# Fitting a nanobody to an SCP2 domain

The surface this nanobody covers combines helix, strand and loop, with hydrophobic side chains lying among polar and charged ones. It belongs to an SCP2 domain-containing protein from Desulfuromonadia, and the sequence shown may be just one domain of that protein.

Target: MVEKIFATLEQHYQPGCVNEPVTFYFSIGAVKRTVFLQKDACRVELGRTVAEADCVCKMEENFFLKIWNDGYRPGLKDFLSGAIKSNDPQRLKLFLAAFGKGE

Starting nanobody (VHH, 118 residues): QVQLQESGGGLVQAGGSLRLSCAASGTTFRILAFGWYRQAPGKERELVAGIDSGGNTYYADSVKSRFTISRDNAKNTVYLQMNSLKPEDTAVYYCAALVGNYNPGPYWGQGTQVTVSS

Backbone model:
């Protein structure tokens, strides 16, 4: 399920959500993906293809599906409990908005 | 490397108060959040309270209205004011921090003992 979401991700990108290139690394259970957002384009690569992405997000598959499918938004408790790990939660919000999952 | 030092633990009678402190050092990266956790003998470590850089807070149901978390950004220090203490609050209390770098943590302190006698 998570693999399919990332496999079709480029088709759902809403251009103009970023003014400068942004890179994301997602580690979602067994699924590892590097995502590049540019003003007019999105590209997805398998695995970790950059040394230091701008935003790193680590979580289990069921937690990601709650976010993506059910509209759940991680809160302070989730980050402190380790259900989700990220160096930049604000950029995760940007990512979600870029694919029509914003508020 | 982020280092955390807790202080303020001790022995107190039920109904009493303690204030825990945790100072963070060893990083130039922003601290995204602090958490206070506790672990009683034979139990799993549980999150008790949290605070982020914007001042948003979280409290476990068991401590709501009795505990207050706060932070002093100038000192990189988080506090836990514990009022109306009960014997069931007896535990080792740990401070943790999440940092805005590639390895965000959590980074843990060594813990401070709180003992509440009846």
């Amino acid at each position: 399920m998570v693999e399919k979401i990332f496999a079709t991700l480029e088709q759902h990108y809403q251009p103009g959500c970023v003014n400068e290139p942004v890179t994301f690394y997602f580690s979602i259970g067994a699924v590892k993906r590097t995502v590049f957002l540019q003003k007019d384009a999105c590209r997805v690569e398998l695995g970790r293809t950059v040394a230091e992405a701008d935003c790193v997000c680590k979580m289990e598959e069921n937690f990601f599906l709650k976010i993506w499918n059910d509209g759940y938004r991680p809160g302070l408790k989730d980050f402190l409990s380790g259900a989700i790990k990220s160096n930049d939660p604000q950029r995760l919000k940007l990512f979600l908005a870029a694919f029509g999952k914003g508020e | 490397q982020v280092q955390l030092q807790e202080s303020g633990g001790g022995l107190v009678q039920a109904g009493g108060s303690l204030r825990l402190s945790c100072a963070a050092s060893g990083t130039t990266f922003r601290i995204l959040a602090f958490g206070w956790y506790r672990q009683a003998p034979g139990k799993e470590r549980e999150l008790v309270a949290g605070i982020d850089s914007g001042g948003n807070t979280y409290y476990a149901d068991s401590v709501k209205s009795r505990f207050t978390i706060s932070r002093d950004n100038a000192k990189n220090t988080v506090y836990l004011q514990m009022n109306s203490l009960k014997p069931e609050d007896t535990a080792v209390y740990y401070c943790a921090a999440l940092v805005g770098n590639y390895n965000p943590g959590p980074y843990w302190g060594q813990g401070t003992q709180v003992t509440v006698s009846s």

At the start, binder framework residues Tyr37 and Leu47, with Tyr58 of CDR2 and Leu98 of CDR3, cover a target helix bearing Lys77, Phe79 and Leu80. The CDRs are the nanobody's variable loops. Binder Leu32 meets target Asn87, binder Tyr102 reaches target Arg48, Glu52 and Val56, and binder Pro104 rests on target Ser86.

All structures and binding outcomes here are computational predictions, not measurements. Each step makes one or more swaps in the current lead, the best binder design so far.

## Step 1

Problem: Does Gly50→Leu make the binder less effective at binding the target?

Solution: Yes, it is predicted to be far less effective, and the starting design stays. Gly50 in CDR2 grazes target Leu76 and Leu80. Leucine might seem to suit those hydrophobic neighbours, but the variant has no reliable docking position, suggesting that there is no room for it.

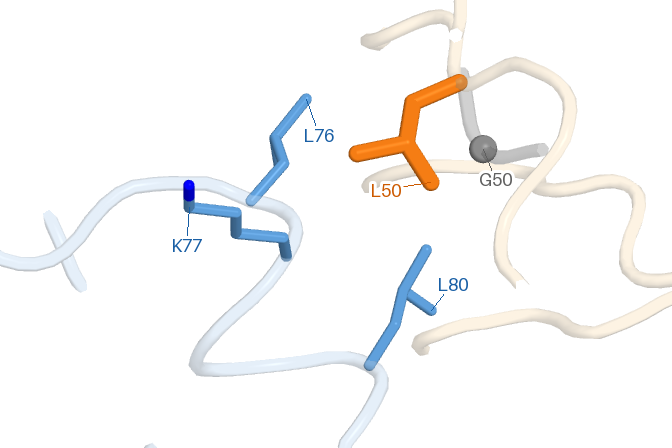
Gly50→Leu beside target Leu76, Lys77 and Leu80, with the old side chain gray, the new one orange and target residues blue. Each close-up shows one of several predicted models, with close polar atoms joined by dashes; only those that persist from model to model count as bonds in the text.

## Step 2

Problem: Which binds more tightly, the variant with Leu98→Ala and Tyr102→Phe or the current lead?

Solution: Neither; their predicted binding is similar, so the lead stays. Shortening Leu98 leaves only faint contact with target Phe79 and Leu80. Also in CDR3, Phe102 loses tyrosine's hydrogen bond to target Arg48 and holds no lasting contact. Those interactions appear dispensable in this design.

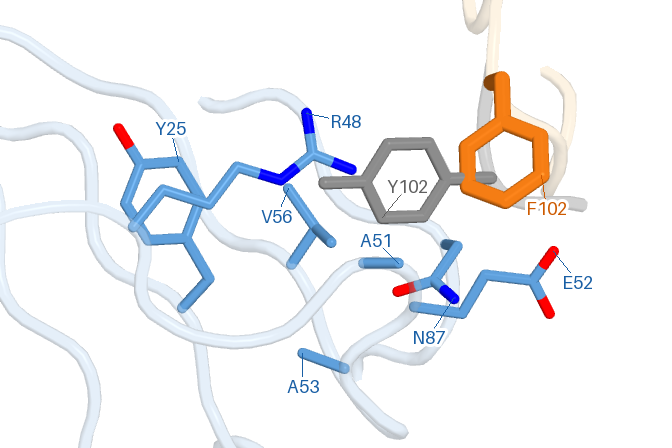
Tyr102→Phe near target Arg48, Glu52 and Val56.

## Step 3

Problem: Is the variant with Phe34→Gln and Gly50→Gln going to bind worse?

Solution: Yes, far worse in the prediction, and both swaps are dropped. Phe34 in CDR1 and Gly50 each brush target Leu80, whereas the variant cannot be placed with confidence. Polar amides may suit this hydrophobic spot poorly, or Gln50 may crowd it.

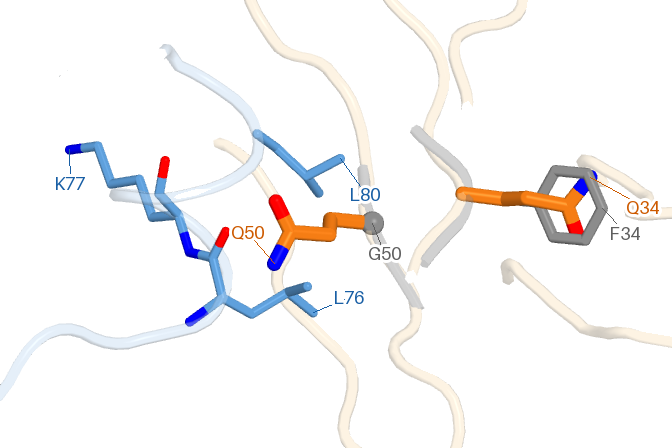
Gly50→Gln and Phe34→Gln laid onto the earlier design's pose, with target Leu76, Lys77 and Leu80.

## Step 4

Problem: Where does the Gly100→Lys variant stand relative to the current lead?

Solution: Ahead in predicted binding, and it becomes the lead. Gly100 in CDR3 only skims target Asn87, while lysine's long, positive side chain forms a salt bridge with target Asp88. That charge pairing plausibly explains the gain.

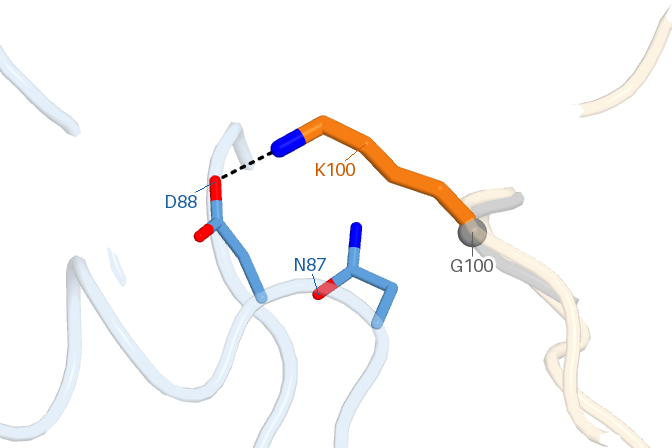
Gly100→Lys with target Asn87 and Asp88.

## Step 5

Problem: Does the variant with Leu32→Asn and Asp52→His show enhanced affinity over the current lead?

Solution: No, computed affinity is greatly diminished, and the lead stays. In the lead, Leu32 of CDR1 lightly touches target Ser86, Asn87 and Pro89, and Asp52 of CDR2 grazes target Leu76. The variant finds no dependable binding position. Such faint contacts do not explain so large a loss.

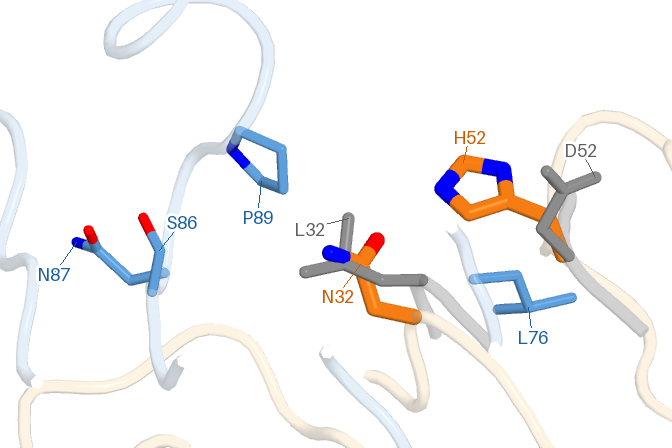
Leu32→Asn and Asp52→His with target Leu76, Ser86, Asn87 and Pro89.

## Step 6

Problem: What do Gly35→Ile and Tyr58→Arg do to binding?

Solution: They severely impair predicted binding and are discarded. Gly35 in CDR1 just reaches target Leu80, and Tyr58 lies against target Lys77. After the swaps, docking is uncertain. Isoleucine may crowd the helix, or arginine may repel the lysine; this pair cannot tell us which.

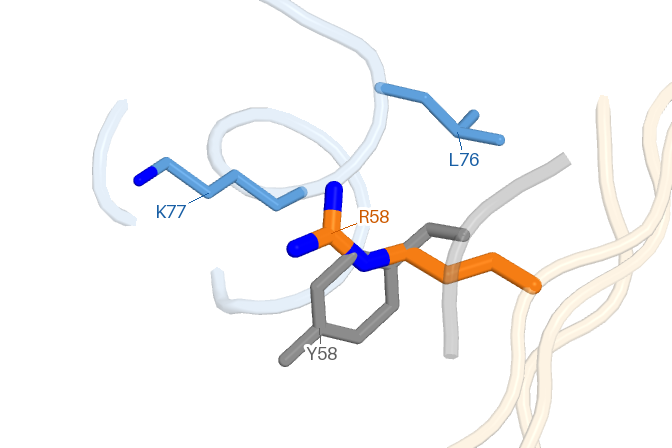
Tyr58→Arg beside target Leu76 and Lys77.

## Step 7

Problem: Do Val99→Leu and Pro106→Leu make the binder less effective?

Solution: No, it is predicted to be more effective, and both swaps join the lead. Neither old CDR3 residue keeps contact with the target. Now Leu99 brushes target Asn87 and Leu106 nestles against target Leu80, a hydrophobic match.

Elsewhere, binder Asn101 gains a backbone hydrogen bond to target Asn87, and binder Pro104 gains target Val56 and Lys58, while binder Leu98 gives up its packing against target Phe79 and Leu80. The loop seems to resettle, though neither swap alone can take the credit.

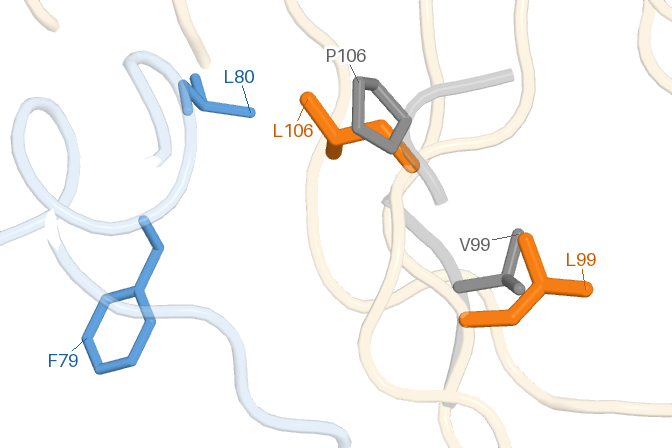
Pro106→Leu and Val99→Leu with target Phe79 and Leu80.

## Step 8

Problem: Which binds more tightly, the Gly35→Arg variant or the current lead?

Solution: The lead, by a wide predicted margin, so it stays. Glycine's slight contact with target Leu80 gives way to a complex with no convincing arrangement. Together with isoleucine in step 6, this suggests that position 35 has no space for bulk, whether charged or hydrophobic.

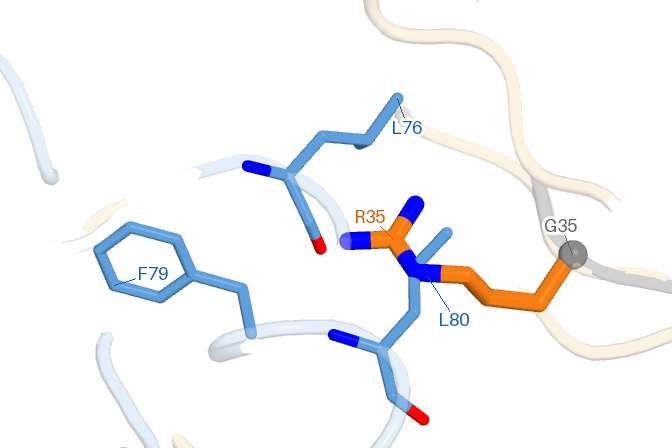
Gly35→Arg laid onto the earlier design's pose, with target Leu76, Phe79 and Leu80.

## Step 9

Problem: Is the variant with Gly50→Trp and Pro104→Arg going to bind worse?

Solution: Yes, it is expected to bind far worse and is dropped. Pro104 in CDR3 sits against target Val56, Lys58, Lys85 and Ser86, but the variant cannot be docked reliably. Tryptophan crowding target Leu76 and Leu80 could account for this alone, so arginine's effect is unresolved.

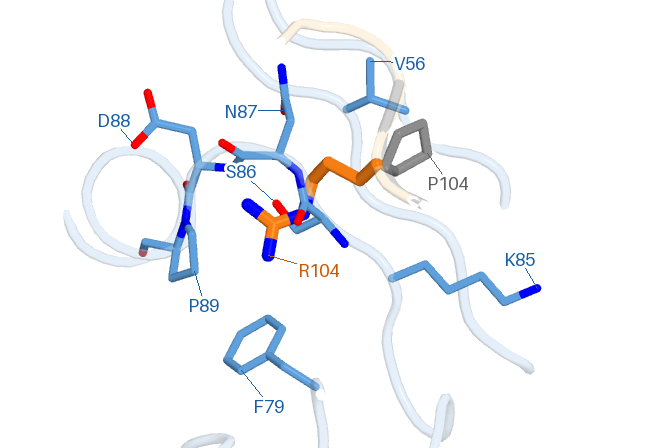
Pro104→Arg laid onto the earlier design's pose, near target Val56, Lys85 and Ser86.

## Step 10

Problem: Where does the Leu106→Tyr variant stand relative to the current lead?

Solution: Behind in predicted binding, so leucine stays. Tyrosine keeps the contact with target Leu80, adds target Phe79 and Lys85, and hydrogen-bonds to the Phe79 backbone. Other contacts appear too, including a renewed bridge from binder Lys100 to target Asp88, while binder Pro104 loses target Lys58. The larger ring may shift the loop, but the contacts do not clearly explain the decline.

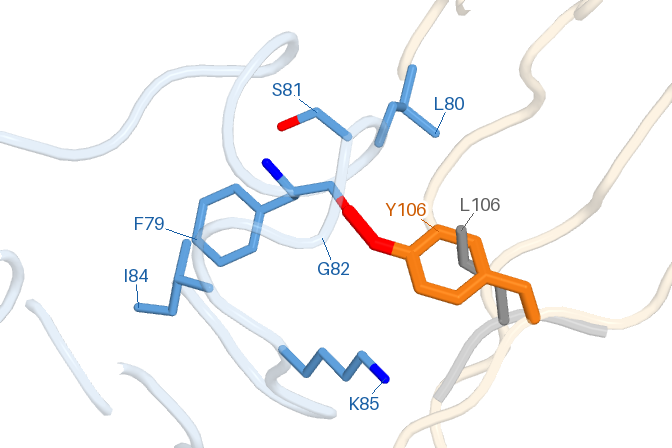
Leu106→Tyr among target Phe79, Leu80 and Lys85.

## Step 11

Problem: Does the variant with Ile51→Phe and Tyr102→Lys show enhanced affinity over the current lead?

Solution: No, predicted affinity is comparable, and neither swap is kept. Position 51 in CDR2 only skims target Leu76 and Leu80 with either side chain. Lys102 lies against target Glu52 as tyrosine does and adds a salt bridge to it. Competition from water may limit what that charge pair is worth.

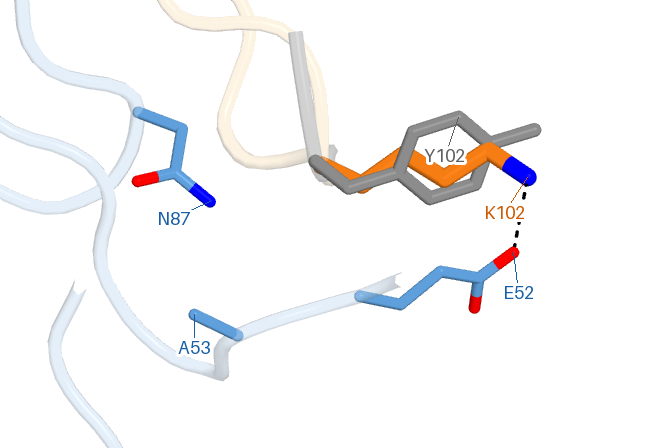
Tyr102→Lys with target Glu52, Ala53 and Asn87.

## Step 12

Problem: What does Tyr58→Pro do to binding?

Solution: It impairs modelled binding, so tyrosine stays. Proline keeps the contact with target Lys77, and both it and binder Asp52 now press against target Leu76. The added contacts do not explain the loss. Proline may strain the backbone, or the aromatic ring may cover lysine's carbon chain better.

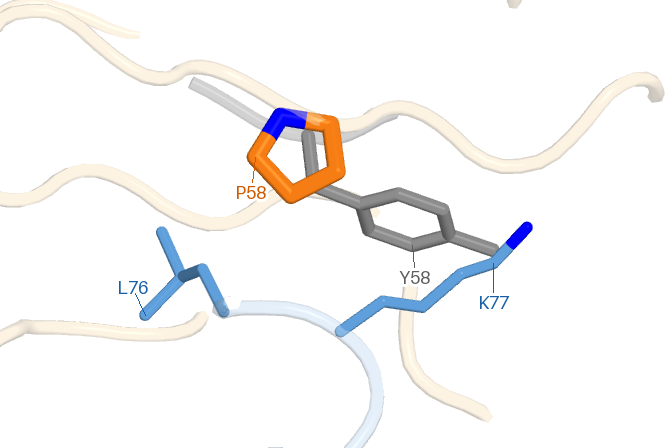
Tyr58→Pro beside target Leu76 and Lys77.

## Step 13

Problem: Does Leu32→Gly make the binder less effective?

Solution: Yes, far less effective by prediction, and the swap is discarded. Leucine's light touch on target Asn87 and Pro89 disappears. In CDR3, binder Asn101 also loses its hydrogen bond to target Asn87, and binder Pro104 loses target Lys58. Leu32 may therefore help hold CDR3 in place.

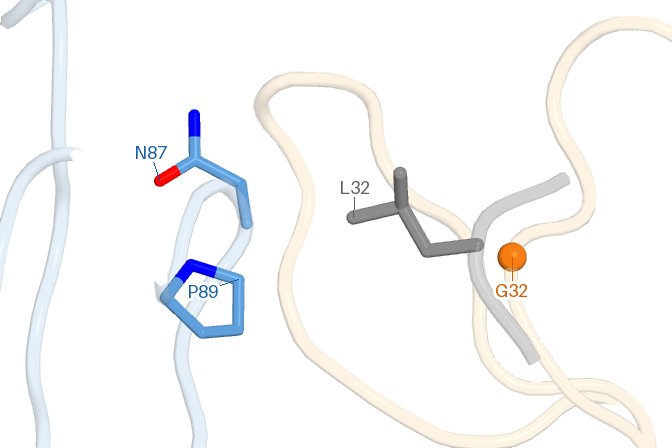
Leu32→Gly with target Asn87 and Pro89.

## Step 14

Problem: Which binds more tightly, the Gly50→Asn variant or the current lead?

Solution: The lead is predicted to bind far more tightly and is retained. With asparagine replacing the glycine next to target Leu76 and Leu80, no trustworthy complex emerges. Polar asparagine and hydrophobic leucine each do this alone, which points to a need for glycine's small size or backbone freedom.

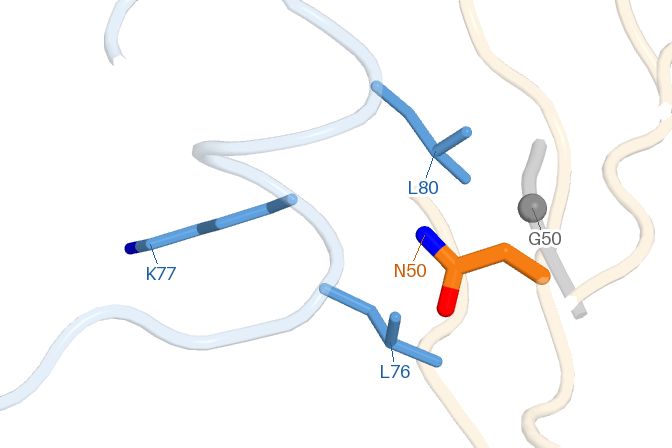
Gly50→Asn beside target Leu76, Lys77 and Leu80.

## Step 15

Problem: Is the variant with Asn103→Ser and Gly105→Asp going to bind worse?

Solution: No, it is predicted to bind better, and both CDR3 swaps enter the lead. Position 103 grazes target Asn87 before and after. Asp105 just reaches target Lys85, where glycine has no lasting contact. Charge attraction or a steadier loop may help, but these slight contacts neither explain the gain nor single out a swap.

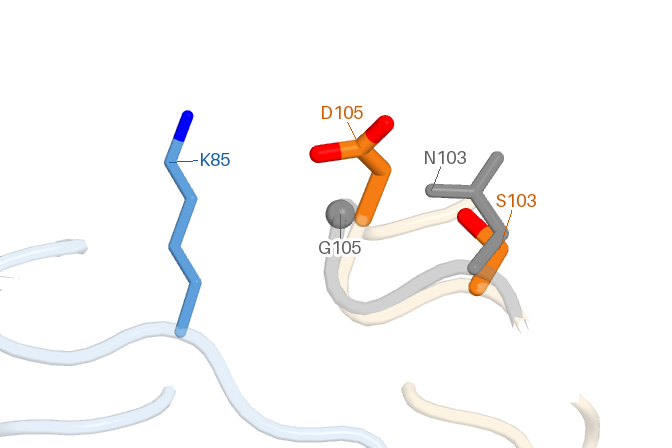
Asn103→Ser and Gly105→Asp with target Lys85.

## Step 16

Problem: Where does the variant with Pro104→Gln and Asp105→Glu stand relative to the current lead?

Solution: Far behind in computed binding, so the lead stays. The longer Glu105 lies against target Lys85 and forms a salt bridge with it. Gln104 retains target Val56, Lys85 and Ser86 but loses target Lys58. Losing proline's rigidity and fit may outweigh the new bridge, although the swaps are not tested separately.

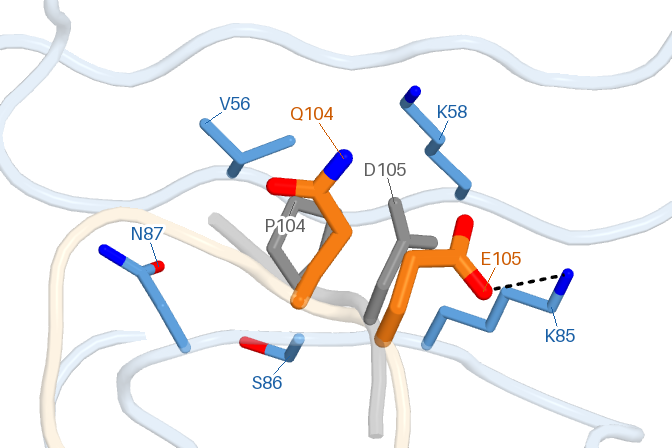
Pro104→Gln and Asp105→Glu with target Val56, Lys58, Lys85 and Ser86.

## Step 17

Problem: Does the variant with Lys100→Ile and Leu106→Pro show enhanced affinity over the current lead?

Solution: No, predicted affinity is diminished, and both swaps are dropped. By now Lys100 only brushes target Asn87 and Asp88, as does isoleucine. Pro106 lets go of target Leu80, and binder Asn101, Tyr102 and Pro104 lose their links to target Asn87, Glu52 and Lys58, respectively.

Binder Leu98 returns to target Phe79 and Leu80, and binder Leu32 settles on target Pro89. Much of this reverses step 7, suggesting, without isolating it, that Leu106 helps arrange the loop.

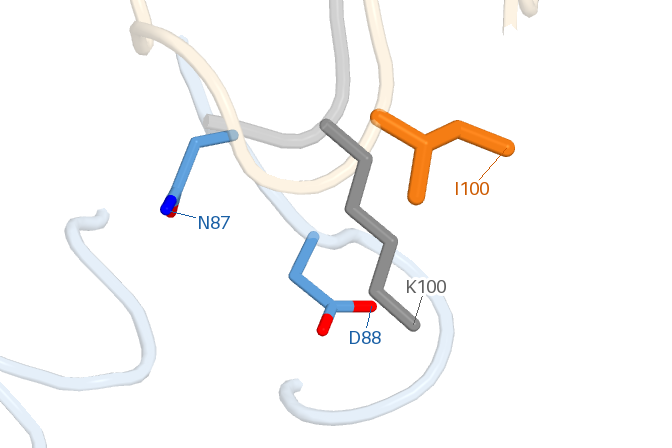
Lys100→Ile with target Asn87 and Asp88.

## The final design

The best design overall is the lead from step 15, carrying Val99→Leu, Gly100→Lys, Asn103→Ser, Gly105→Asp and Pro106→Leu, all in CDR3. It is predicted to bind far better than the starting nanobody, through a confidently modelled interface.

Final sequence: QVQLQESGGGLVQAGGSLRLSCAASGTTFRILAFGWYRQAPGKERELVAGIDSGGNTYYADSVKSRFTISRDNAKNTVYLQMNSLKPEDTAVYYCAALLKNYSPDLYWGQGTQVTVSS

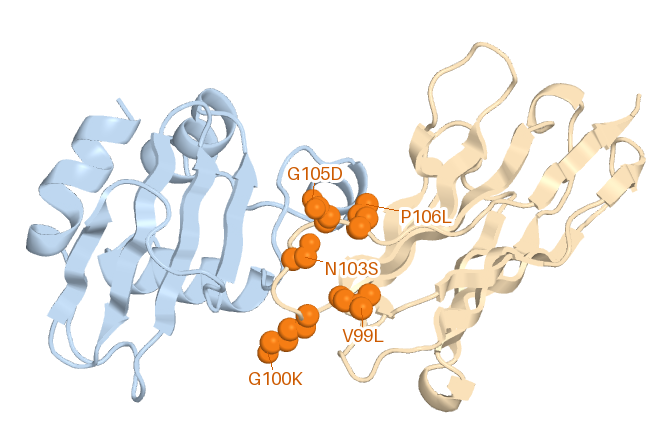
The whole final complex, with the target pale blue, the binder pale orange and side chains that differ from the start as orange spheres.

## What this target wants from a binder

On the target helix, the predictions favor hydrophobic and aromatic cover. Binder Tyr37, Leu47 and Leu106 surround target Leu80, with Tyr37 hydrogen-bonding to its backbone, while binder Leu47 and Tyr58 meet target Lys77. In the binder, leucine is preferred to tyrosine at 106 and tyrosine to proline at 58; positions 37 and 47 are untested.

On the target's strands and loops, the favored CDR3 sets binder Pro104 against target Val56, Lys58, Lys85 and Ser86. Binder Asn101 makes a backbone hydrogen bond to target Asn87, and binder Tyr102, at a seemingly tolerant position, meets target Glu52. Lysine is preferred to glycine at binder position 100, although its salt bridge does not persist, and binder Ser103 and Asp105 are favored as a pair.

The predictions argue against enlarging binder Gly35 or Gly50, removing the Leu32 side chain and, less certainly, replacing Pro104. They appear to favor a close fit and a well-supported CDR3 over simply adding contacts or salt bridges.